The target is glucosamine--fructose-6-phosphate aminotransferase from a Gammaproteobacteria bacterium.

Target sequence: MPLIDLDLRCCADWIGRGFDAECLRDRLNGLPAGVLPLAGACTQGGLVDESARSIGMLRNWHEGGCGHVRIGVFFGEVVAGCNCNDDPVTGNVYACFDLRIDPHQARTGVTAVED

Starting nanobody, numbered sequentially along the chain: QVQLVESGGGLVQAGGSLRLSCAVSGRTSELLLLGWFRQAPGKEREFVAGIIWEYEFAYVADSAKGRFTISRDNAKNSVYLQMDSLKPEDTALYYCAAIGPRRSTISLGAGGMNYWGQGTQVTVSS

Every structure and outcome here is a computed prediction, not a laboratory measurement.

The L32I variant is predicted to bind about as strongly as the starting design. In the binder's CDR1, L32 only grazes target Y94, and isoleucine makes no lasting contact. So marginal a contact seems to matter little, and the starting design remains the reference.

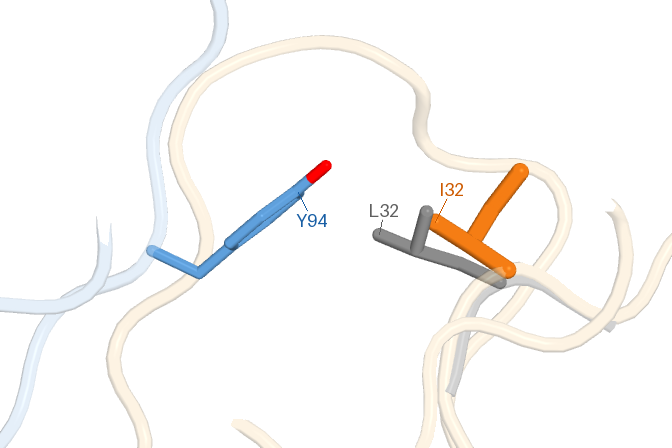
L32I beside target Y94, with the old side chain gray, the new one orange and the target blue. Here and below, any dashes link polar atoms that lie close in one sampled model; some don't hold up in repeat predictions, and the text doesn't count them.

On this prediction, P101G would make binding stronger. Neither proline nor glycine at this CDR3 position holds a steady contact with the target, so contacts do not explain the gain. Glycine may free the backbone to settle the loop more favorably. This design becomes the reference.

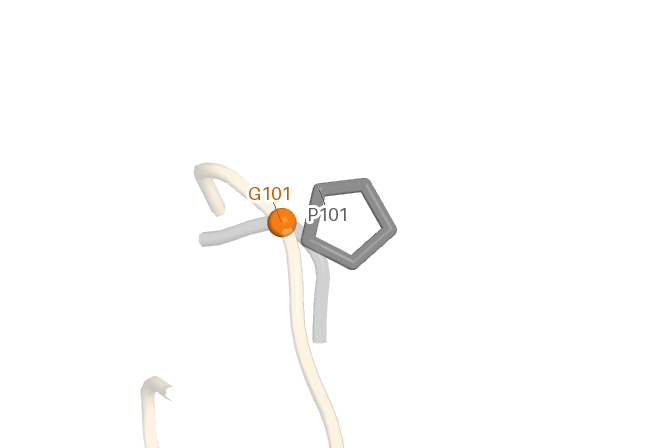
P101G, with no target residue near enough to draw.

For T105I, the predicted call is better. Both side chains at this CDR3 position rest against target A41, but isoleucine replaces a hydroxyl with hydrocarbon, which plausibly suits a nonpolar neighbor. Elsewhere, binder L108 gains contact with target V93, while binder S104 loses touch with target E114. T105I joins the reference.

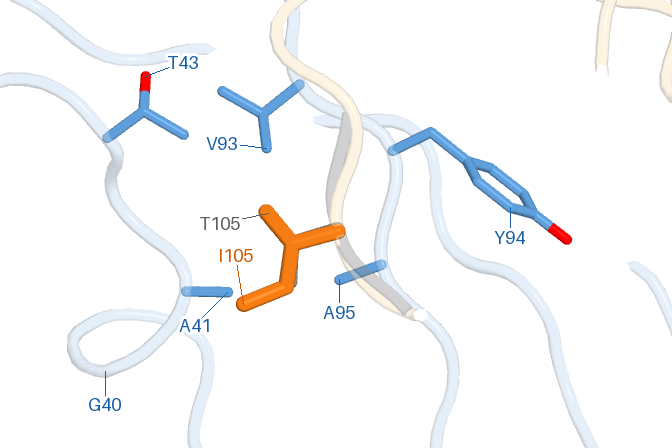
T105I among target G40, A41, T43 and V93 to A95.

Y59D leaves the nanobody about as good a binder in the model. Aspartate keeps this CDR2 position against target S54 and F74. The tyrosine's hydrogen bond to the target A52 backbone disappears, but binder K65 makes one instead, perhaps compensating. Binder S104 also loses a hydrogen bond to target D115. The reference keeps Y59.

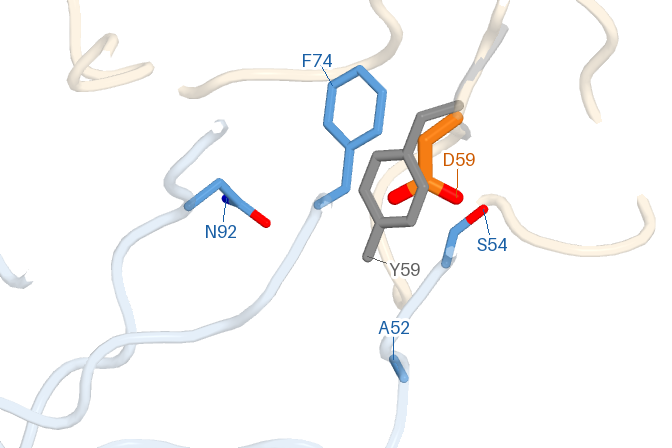
Y59D with target A52, S54, F74 and N92.

The S104I variant is predicted to bind far less strongly. In CDR3, serine hydrogen-bonds to target D115 and the V113 backbone, and pairs backbone to backbone with target C96. Isoleucine touches C96 and V113 but keeps only its backbone bond to D115. A bulky, branched side chain may fit poorly in this polar corner, and S104 stays.

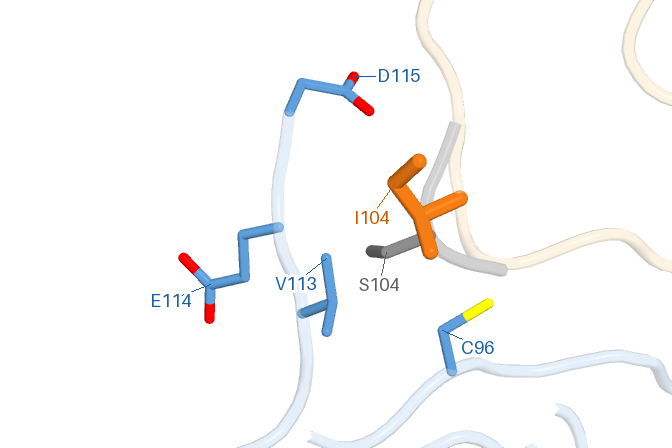
S104I with target C96, V113, E114 and D115.

On this prediction, I106L+S107R would make binding stronger. Leucine preserves both the backbone hydrogen bond and the side-chain contact with target Y94. Where serine touched target T43, arginine lies against Q44 and forms a salt bridge with E77. Binder I105 now reaches target T43, while binder S104 gives up its bonds to target C96 and V113 and touches E114. The salt bridge is an attractive explanation, but neither mutation is tested alone. Both enter the reference.

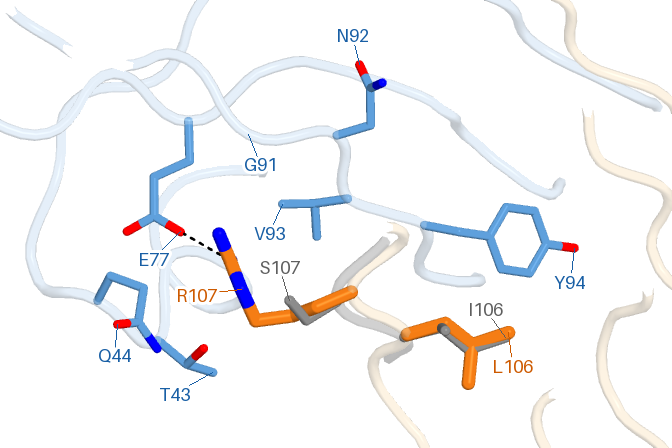
I106L+S107R with target T43, Q44, E77 and G91 to Y94.

For Y55W+Y59R, the predicted call is worse. In CDR2, tryptophan meets target L58 just as tyrosine does. Arginine keeps the contact with target F74, loses S54, and hydrogen-bonds to N92 and the A52 backbone. Binder I105 also slips off target T43. New hydrogen bonds evidently do not guarantee improvement, though the blame cannot be assigned to either mutation. The reference stands.

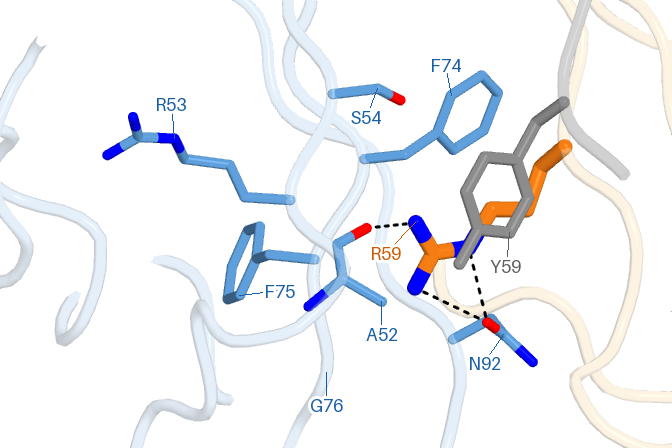
Y59R with target A52 to S54, F74 to G76 and N92.

L106V leaves the nanobody a weaker binder in the model. Valine retains the backbone bond and side-chain contact with target Y94, and binder S104 even recovers its bonds to target C96 and V113. The contacts therefore do not explain the loss, although the shorter side chain may cover the Y94 ring less fully. L106 stays.

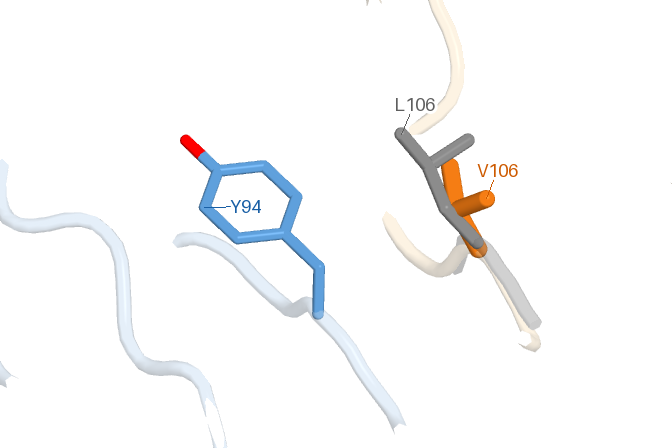
L106V against target Y94.

The I105T variant is predicted to bind less strongly. Restoring the original threonine keeps the contact with target A41 but loses T43, and contacts gained elsewhere with target N92 and C96 do not make up for it. Isoleucine is now favored in both backgrounds, supporting a preference for the larger, nonpolar side chain. The reference keeps I105.

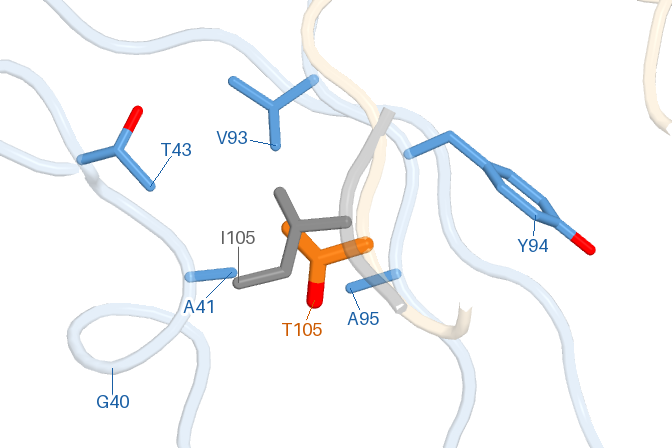
I105T among target G40, A41, T43 and V93 to A95.

On this prediction, F57N would make binding much weaker. The CDR2 phenylalanine spreads across target S54, I55, G56, L58, G72, F74 and Y94. Asparagine keeps only G56 and a hydrogen bond to S54. The target's glycines likely leave a hollow beside its aromatic residues, which a ring fills and a small amide cannot. F57 is retained.

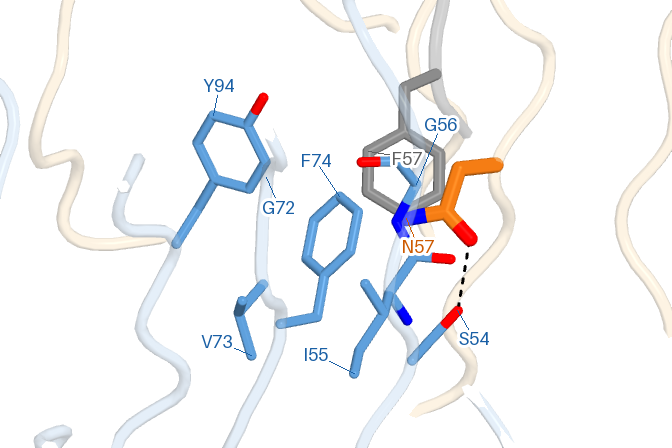
F57N with target S54 to G56, G72 to F74 and Y94.

For L33V, the predicted call is far worse. This CDR1 leucine merely brushes target F74, and valine makes no steady contact. The larger changes lie elsewhere: binder F57 loses target I55 and G72, and binder R107 loses its salt bridge to target E77. L33 may therefore brace the loops that do the binding. It stays in the reference.

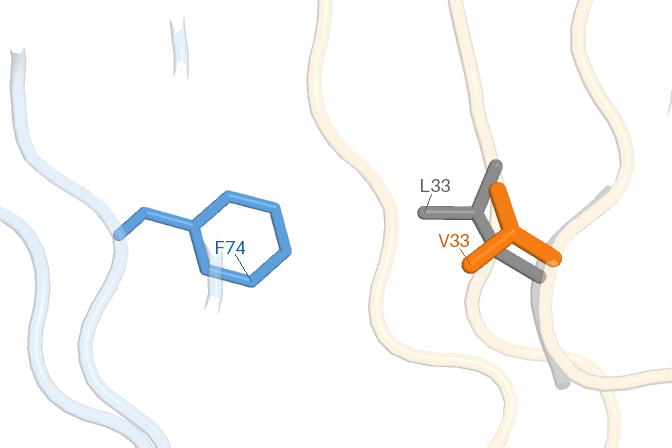
L33V near target F74.

Y55M+L108H leaves the nanobody a much weaker binder in the model. In the reference, binder Y55 rests on target L58, while binder L108 nestles against target F74 and N92 and shares a backbone hydrogen bond with N92. The variant cannot be placed reliably on the target, so its contacts are unknown. Losing the tyrosine ring or putting polar histidine beside F74 could be responsible. Neither mutation is kept.

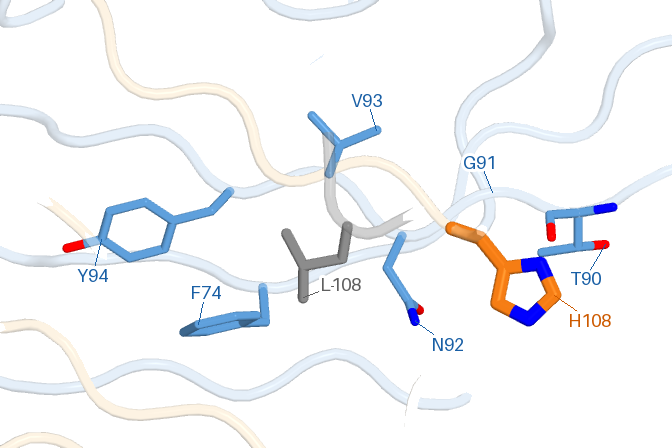
L108H with target F74 and T90 to Y94.

The R103N variant is expected to bind less strongly. Both residues at this CDR3 position only skim target D115, so direct contacts offer little explanation. Arginine's positive charge may help at a distance, given the acidic target residues E114 and D115. The reference keeps R103.

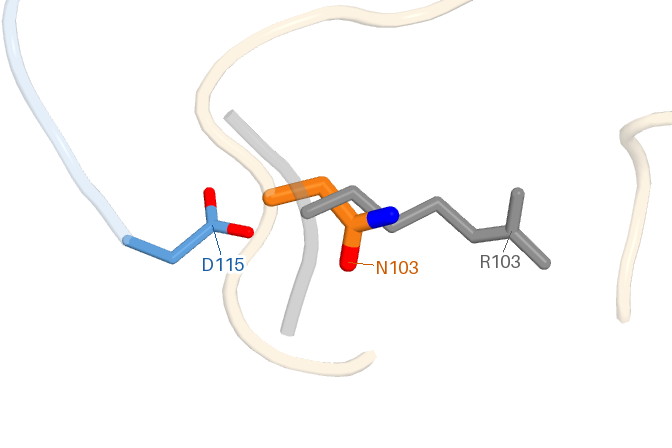
R103N near target D115.

On this prediction, I52F+S104G would make binding much weaker. Phenylalanine in CDR2 touches target F74 and Y94, as isoleucine does. Glycine trades serine's contact with target E114 for a backbone bond to C96, and binder I105 loses target T43. The larger ring may crowd the aromatic patch, or glycine may loosen CDR3; this design cannot separate the two. The reference is unchanged.

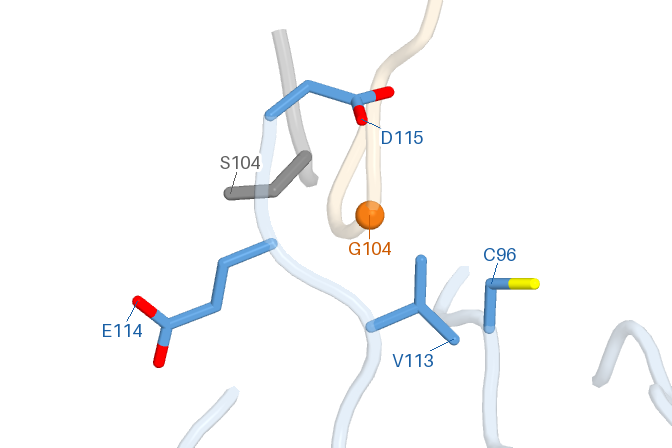
S104G with target C96, V113, E114 and D115.

For S104D+L108F, the predicted call is far worse. Aspartate still touches target E114 and hydrogen-bonds to the D115 backbone, but it brings a negative charge close to that of D115. Phenylalanine keeps leucine's interactions with target F74 and N92 and adds V93 and Y94. Charge repulsion is a plausible cause, although crowding by the ring cannot be excluded. Neither mutation is adopted.

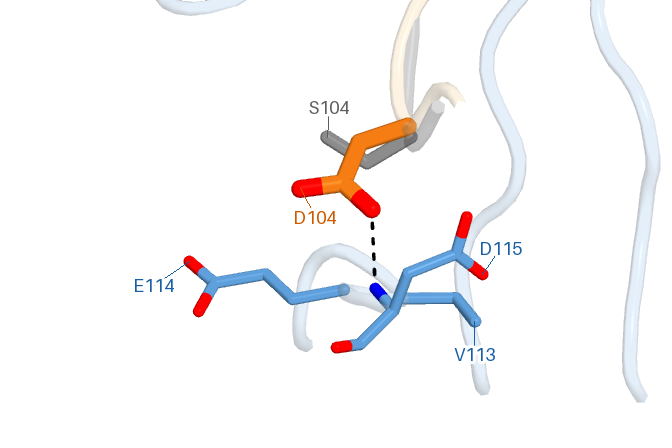
S104D with target V113, E114 and D115.

L106T leaves the nanobody a much weaker binder in the model. Threonine loses the backbone bond to target Y94 and makes only glancing contact with N92, V93 and Y94, while binder I105 loses target T43. Threonine is shaped much like valine, which keeps that bond, so polarity probably adds to the cost of a short side chain. L106 stays.

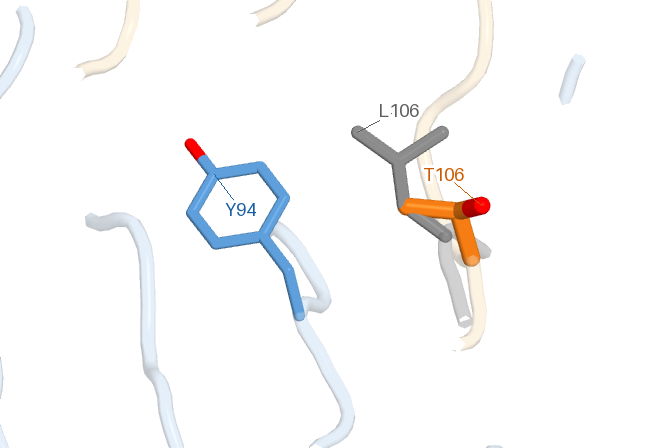
L106T beside target Y94.

The best design overall carries P101G+T105I+I106L+S107R. It is predicted to bind far more strongly than the starting nanobody, with a confidently modelled interface.

Final sequence: QVQLVESGGGLVQAGGSLRLSCAVSGRTSELLLLGWFRQAPGKEREFVAGIIWEYEFAYVADSAKGRFTISRDNAKNSVYLQMDSLKPEDTALYYCAAIGGRRSILRLGAGGMNYWGQGTQVTVSS

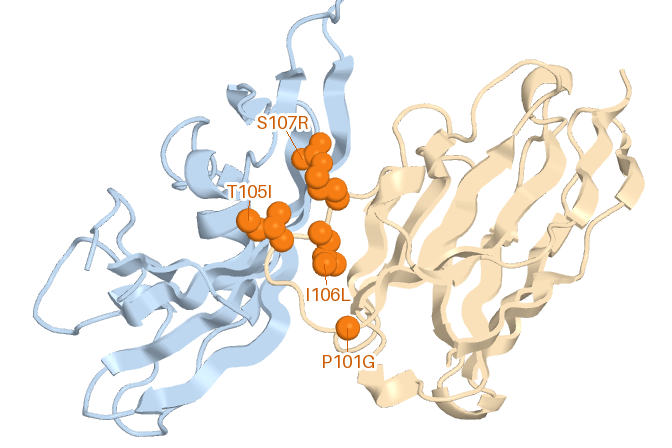
The final complex, with the target pale blue, the binder pale orange and the mutated side chains as orange spheres.

The predictions favor a binder that covers the target's F74 and Y94 patch with well-fitted hydrophobic side chains. From CDR2, the ring of F57 spans the patch, with I52 alongside and Y55 on target L58. From CDR3, L106 and L108 add nonpolar contact while their backbones pair with target Y94 and N92. Binder position 105 prefers isoleucine to threonine against target A41 and T43. R107, favored together with L106, supplies a positive charge for target E77.

Residues with little direct contact also count: the models favor L33, G101 and R103 in the binder, whereas positions 32 and 59 tolerate isoleucine and aspartate, respectively. Serine is the safest choice at binder position 104, where isoleucine is strongly disfavored and glycine and aspartate appear only in poorly performing pairs. The predictions argue against small or polar replacements at binder positions 57 and 106, against shortening L33 and, more tentatively, against negative charge near target E114 and D115.